Side-chain edits in a minibinder against dihydrofolate reductase

The target is dihydrofolate reductase from Alphaproteobacteria.

Target sequence: MTESASGARAPEPLVVIVVAVANNNVIGADNSIPWRVREDMKGFRARTMGKPVIMGRKTFESLPKPLEGRLNIVVSRSQGALPEGVVHAGDPDEALEVARAEALKSGVSEVCVIGGGEIYRRFMDRADRICLSRVNVSPVGAVTFPEIGRDEWKEVSREAILPSPGDDATAELHVYERLR

Starting binder sequence: SKPEKELRKFQPAIDLIEDEKLWEEADKKFEELFEIAKSGDDELFEKELEEAYEEYIKKMMEEGII

Predicted starting complex, target first:
Amino acid sequence: MTESASGARAPEPLVVIVVAVANNNVIGADNSIPWRVREDMKGFRARTMGKPVIMGRKTFESLPKPLEGRLNIVVSRSQGALPEGVVHAGDPDEALEVARAEALKSGVSEVCVIGGGEIYRRFMDRADRICLSRVNVSPVGAVTFPEIGRDEWKEVSREAILPSPGDDATAELHVYERLR
Amino acid sequence: SKPEKELRKFQPAIDLIEDEKLWEEADKKFEELFEIAKSGDDELFEKELEEAYEEYIKKMMEEGII
């Protein structure tokens, strides 16, 4: 059961999409990130630390190890082998049930959705906020982020992401909140 | 290549290193591993990757990075 009234959602953790998106809307190529923005990676860690994180299996397999300090929830049709402490969910509703239970137990107010492309599409209707890093490149790639409809979402902030040595792109952080 | 794809998994962890001197050392090692991956010497690649992973993962765990 879903409800969009703000008062009804006060006790439930918010669902936050965290994503980096190129100018041409690409979010990845062959399970890799086709750019390097060090401060965005640090921002990702800061925004997700201590919170449950929901991801697809391909995204999970792109990590060298499970994300420390965060309950890793992997959405896939079949369970497959997963390390201890990593939770399998068969669909988005199961993933949110697990994530919200953990958030409430831990006293945090948000659960995070961190990709990939199919997972973002499946969670778009469930999300309350999108933290989007717009990366100023246009790489070749087939996996894209869903359209953010201005009839459903309002951009509430925009700020530059500080450049760092080793970066190959610049970026801005855009935050969108769902309209009523 | 498969060795090159495996190396790219570690790029985010290296990017999280806040100490610039440690970052430069890790980034340089990462570039050396890329050259080994391109060489096709898979046995050397696996050995060097394992050593670098253990060394740098330990440091990142000490700093609470990942």

Every structure and outcome described here comes from computational prediction, and none from experiment.

Mutant 1. E18D shortens an acidic side chain in a binder loop. The starting design, which is the baseline, has no reliable pose from which to read contacts. The modeled complex suggests that the edit loosens binding, and it is discarded. The mutant cannot be placed reliably either, so the cause is unclear.

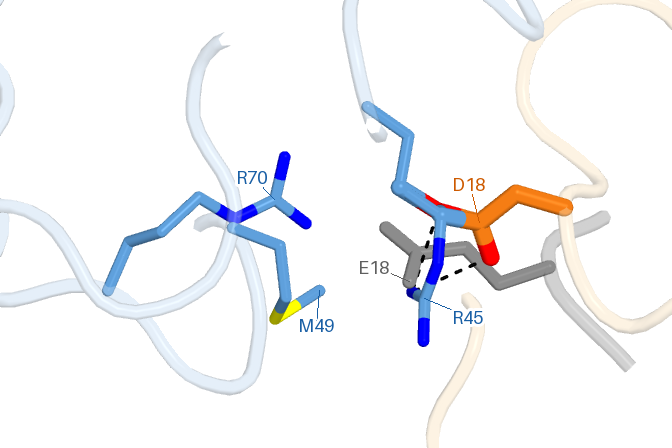
E18D near target R45, M49 and R70, with the old side chain gray, the new one orange and target residues blue. In every panel, a dashed line is a polar contact in that particular model; only those that persist from model to model count as bonds in the text.

Mutant 2. D15E lengthens an acidic side chain in the binder's first helix, whose contacts are likewise undefined. Predicted binding goes down, and D15 stays. The pose remains uncertain and offers no explanation.

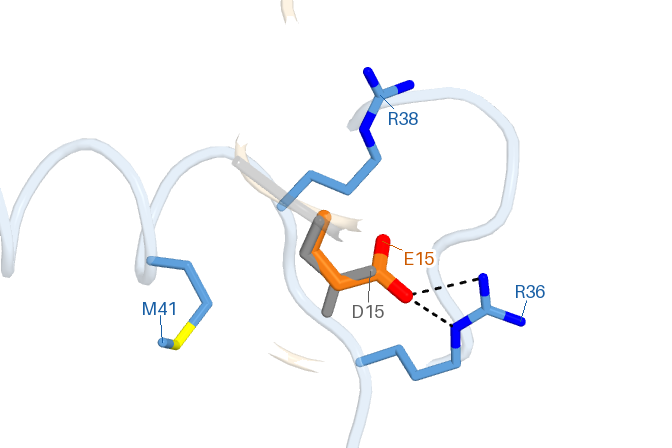
D15E with target R36, R38 and M41.

Mutant 3. M61D and I65E put acids in place of hydrophobic residues in the binder's third helix and the loop after it, neither with known contacts. Set against the baseline, this mutant is a weaker predicted binder and is dropped. It still lacks a settled pose, and the two effects cannot be separated.

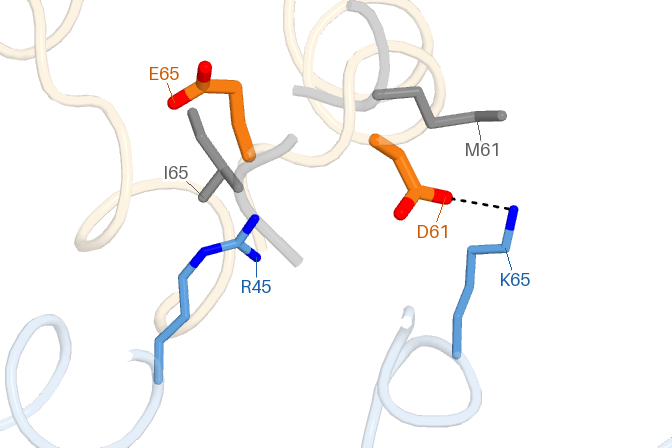
M61D and I65E with target R45 and K65.

Mutant 4. P12Q replaces a proline in the first helix, again without defined contacts. The prediction places it above the baseline, and it is carried forward. A credible pose emerges, with Q12 resting against target M41. Glutamine restores the backbone NH that proline lacks, which may steady the helix while the side chain covers the methionine.

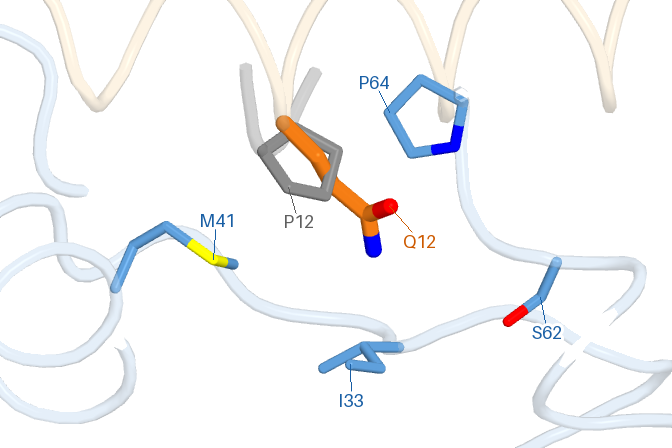
P12Q with target I33, M41, S62 and P64.

Mutant 5. E18M removes the charge from a loop residue that now lies against target K42 and forms a salt bridge with it. The modeled complex suggests much looser binding than the baseline's, so E18 stays. The pose becomes uncertain, probably because methionine matches glutamate's reach but cannot pair with the lysine's charge.

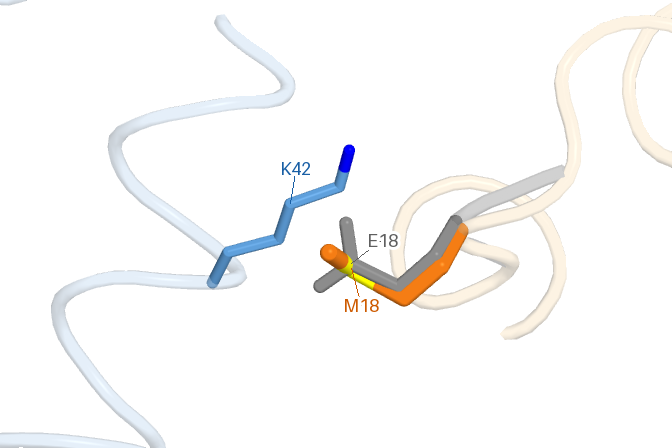
E18M with target K42.

Mutant 6. E18K reverses the charge facing target K42, while Y53E replaces a third-helix tyrosine that grazes target P64. Predicted binding falls sharply, and both edits are discarded. No dependable pose remains. Repulsion between the lysines is plausible, though Y53E may contribute.

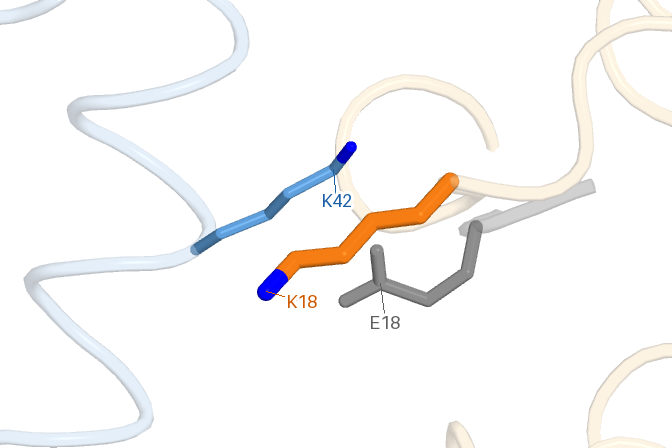
E18K with target K42.

Mutant 7. Q11M changes a first-helix glutamine that lies against target R36. This mutant is a stronger predicted binder and becomes the baseline. M11 keeps the R36 contact and also reaches target I33. A flexible, nonpolar chain probably suits both the isoleucine and the hydrocarbon stem of the arginine.

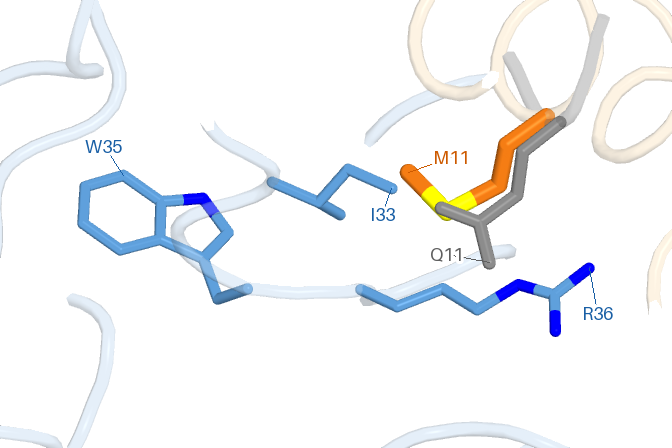
Q11M with target I33, W35 and R36.

Mutant 8. I65D alters a residue near the binder's C-terminus whose backbone hydrogen-bonds to target R45. The prediction puts it far below the baseline, and I65 is retained. Although an acid near arginine looks attractive, the pose is no longer reliable. Isoleucine's nonpolar bulk may help position the backbone, which would also fit the decline in mutant 3.

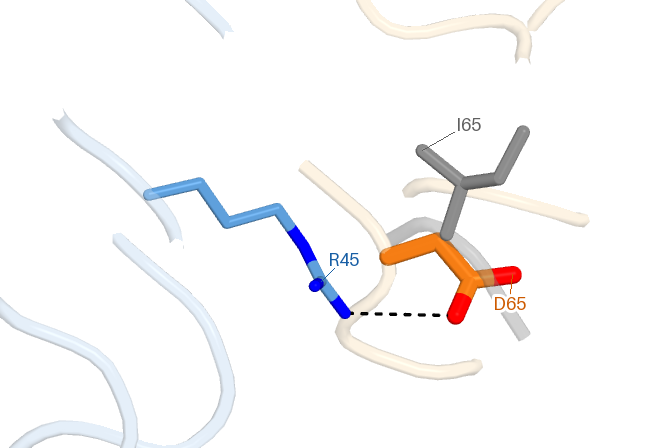
I65D with target R45.

Mutant 9. K9N and I14V both shorten first-helix side chains. K9 hydrogen-bonds to the backbone of target E61 and lies along S62, L63 and P64, while I14 only brushes target R36. The modeled complex suggests that binding loosens greatly, and neither edit is kept. The binder has no clear placement. Asparagine may cover too little of the target, or valine may weaken the helix.

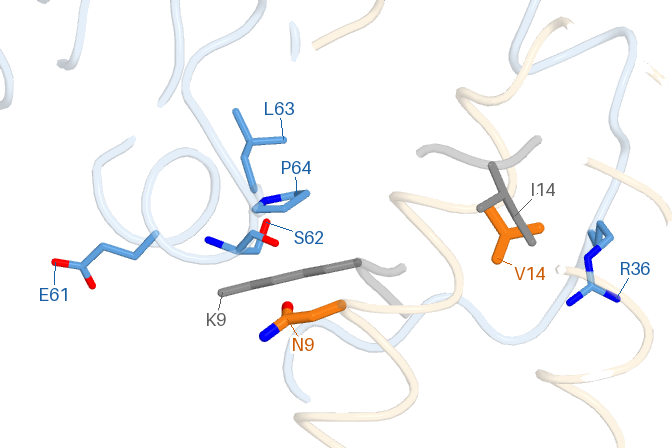
K9N and I14V with target R36, E61, S62, L63 and P64.

Mutant 10. K9H revisits the lysine lying along target E61 to P64, and D27N neutralizes a second-helix aspartate that forms a salt bridge with target R36. Predicted binding goes up, and both edits enter the baseline. H9 hydrogen-bonds to the backbone of target S62 and sits against P64, while binder K5 takes over the E61 backbone bond and touches S62. N27 holds R36 through a hydrogen bond. A ring may fit well against the proline, but neither edit can be credited alone.

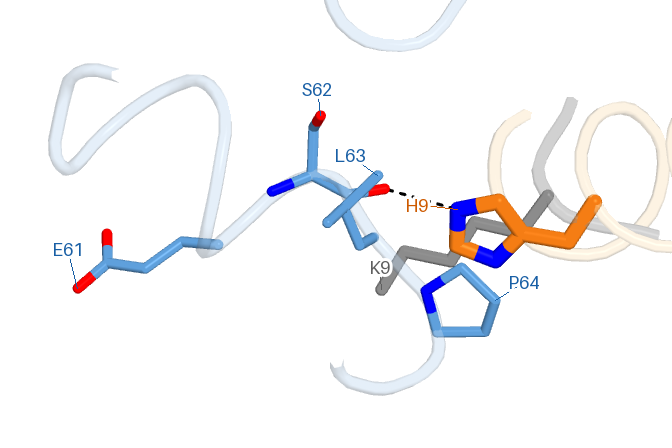
K9H with target E61, S62, L63 and P64.

Mutant 11. M11Y introduces an aromatic ring where methionine contacts target I33 and R36. The mutant is a far weaker predicted binder than the baseline and is set aside. Its pose is unresolved, perhaps because a broad, rigid ring cannot occupy a space that accepts the slender glutamine and methionine.

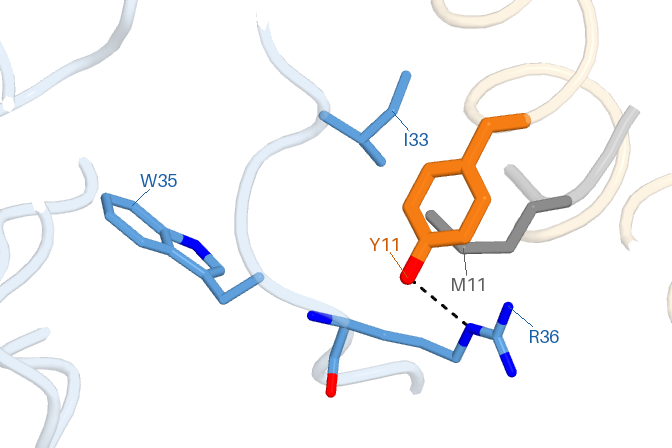
M11Y with target I33, W35 and R36.

Mutant 12. M11F places a ring without the hydroxyl at the same site, and W23Y shrinks a second-helix tryptophan that rests on target R38, P165 and G166. The prediction places the pair far below the baseline, which stands. Again no reliable pose forms. Crowding at position 11 would agree with mutant 11, so the cost of W23Y itself is unknown.

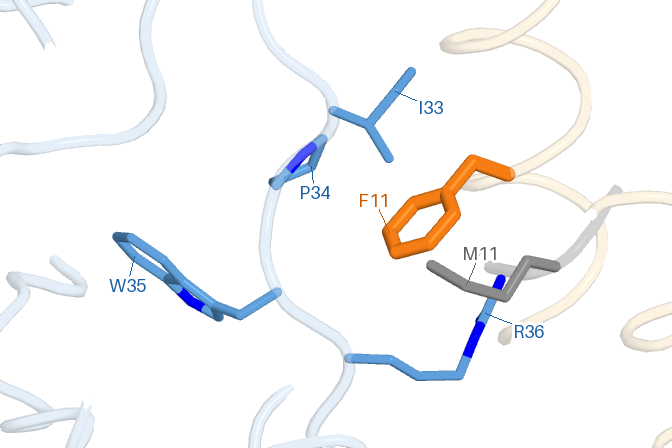
M11F with target I33, P34, W35 and R36.

Mutant 13. F30Y adds a hydroxyl to a second-helix ring that contacts target I33. The modeled complex suggests tighter binding, and the edit is carried forward. Y30 leaves I33 and only skims target R36. Binder R8 trades its packing on I33 for a hydrogen bond to that residue's backbone, the backbone of binder I17 gains a hydrogen bond to target R38, and binder K5 loses its E61 and S62 contacts. The benefit appears indirect, arising from a shift in how the binder sits.

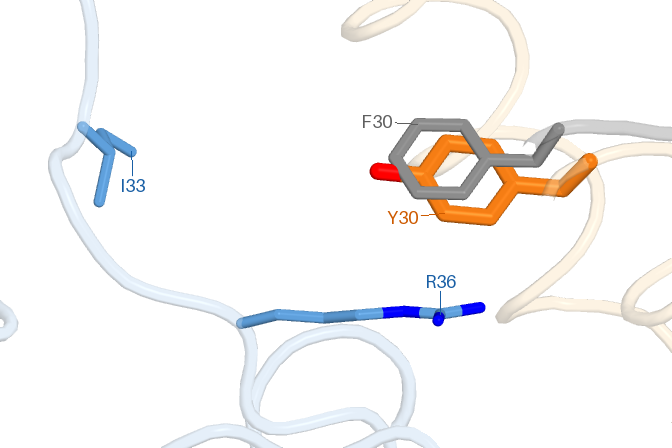
F30Y with target I33 and R36.

Mutant 14. E18Q swaps the acid paired with target K42 for an amide of similar shape. Predicted binding drops steeply, and the baseline keeps E18. The pose becomes doubtful, as it did with methionine, which strongly suggests that the negative charge is what matters.

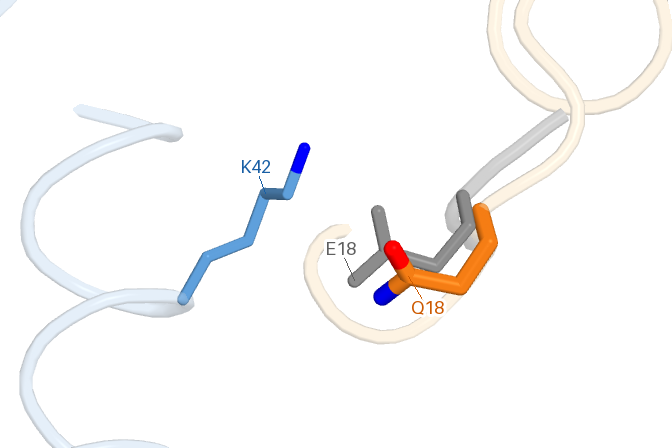
E18Q with target K42.

Mutant 15. E18D returns, now on a baseline in which E18 forms the salt bridge with target K42. The mutant is predicted to be a roughly equivalent binder and is not adopted. D18 preserves the bridge, so either acid seems to serve in this pose. The same edit was unfavorable in mutant 1, where no such pairing was established.

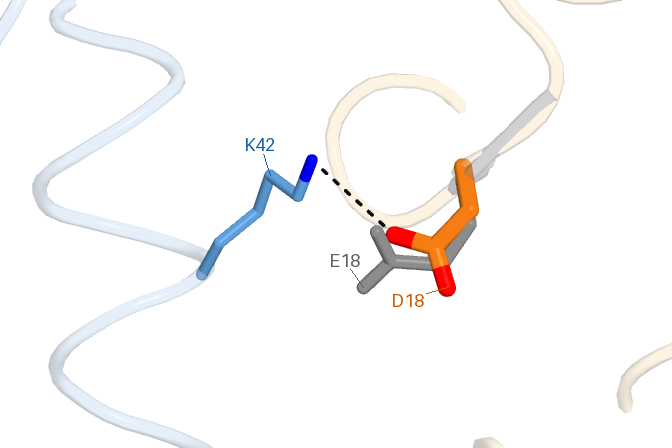
E18D with target K42.

Mutant 16. E50K reverses a charge in the third helix, at a position with no lasting target contact. The prediction places it about level with the baseline, which is unchanged. K50 makes no persistent contact either, which probably explains the tolerance.

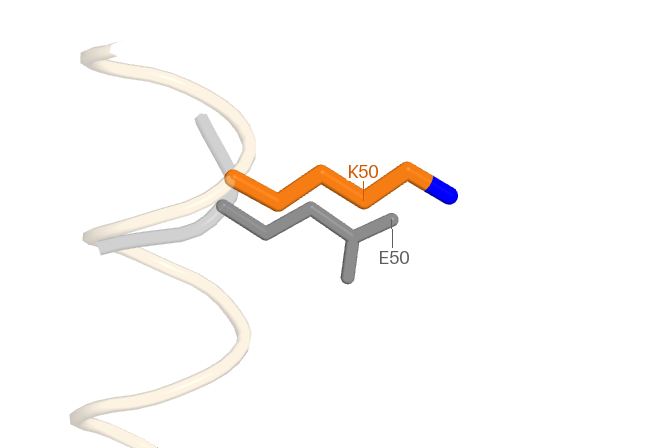
E50K, with no target residue close enough to be drawn.

Mutant 17. Y30Q removes the ring that lightly touches target R36. The modeled complex suggests much looser binding, and Y30 stays. Q30 still grazes R36, but the hydrogen bond from the binder's I17 backbone to target R38 disappears. Aromatic bulk here may support the binder's shape and seating more than its light contact implies.

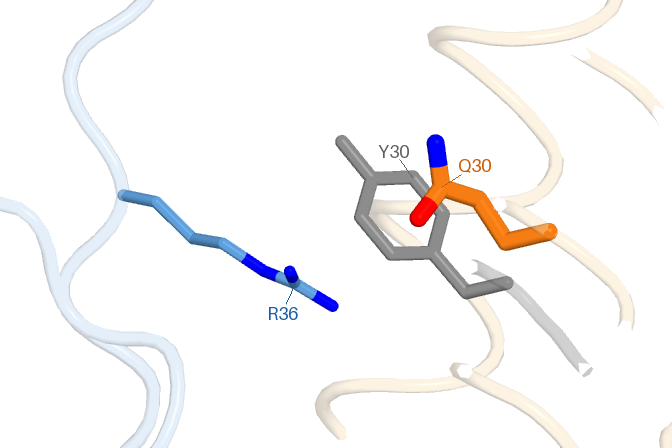
Y30Q with target R36.

Mutant 18. E20Y replaces a second-helix glutamate that forms a salt bridge with target R38. Predicted binding goes down sharply, and the edit is discarded. No convincing pose remains. Loss of the charge pair is the likely cause, though the larger ring may also crowd the site.

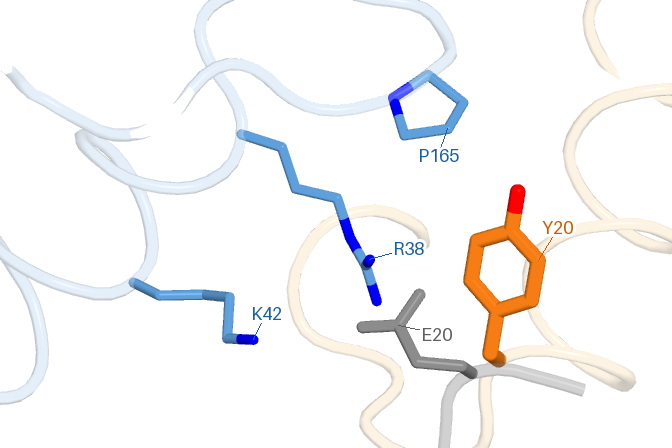
E20Y with target R38, K42 and P165.

The best design overall is mutant 13, which carries K9H, Q11M, P12Q, D27N and F30Y. It is predicted to bind far better than the starting design, with a confidently modeled interface.

Final binder sequence: SKPEKELRHFMQAIDLIEDEKLWEEANKKYEELFEIAKSGDDELFEKELEEAYEEYIKKMMEEGII

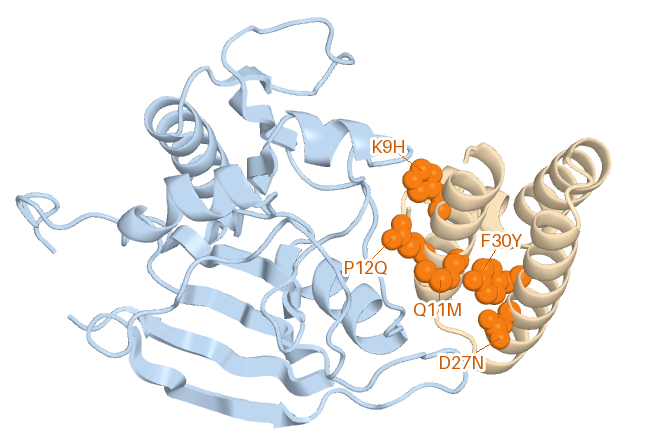
The final complex, with the target pale blue, the binder pale orange and the side chains that differ from the start as orange spheres.

The predictions favor a binder that meets the target's basic residues with acids at particular positions. Binder position 18 needs glutamate or aspartate for target K42, and E20 pairs with target R38. Binder D15 forms a salt bridge with target R36, while a neutral asparagine suffices at position 27 to hydrogen-bond to the same arginine.

Around these charges, the models favor flexible methionine at binder position 11 against target R36, glutamine over proline at 12 against target M41, and tyrosine at 30, apparently for indirect support. Binder H9 meets target S62 and P64, although its benefit is seen only alongside N27. Binder L16 covers target M41, K42 and R45, and W23 covers R38, P165 and G166, but neither is tested alone. Hydrogen bonds involving the backbone complete the interface, linking binder R8, I17, I65 and I66 to target I33, R38, R45 and K65, respectively.

The predictions argue against removing the acid at binder position 18, putting tyrosine at 20, placing an aromatic ring at 11, exchanging the ring at 30 for glutamine, or replacing I65 with an acid, even though the target nearby is positively charged.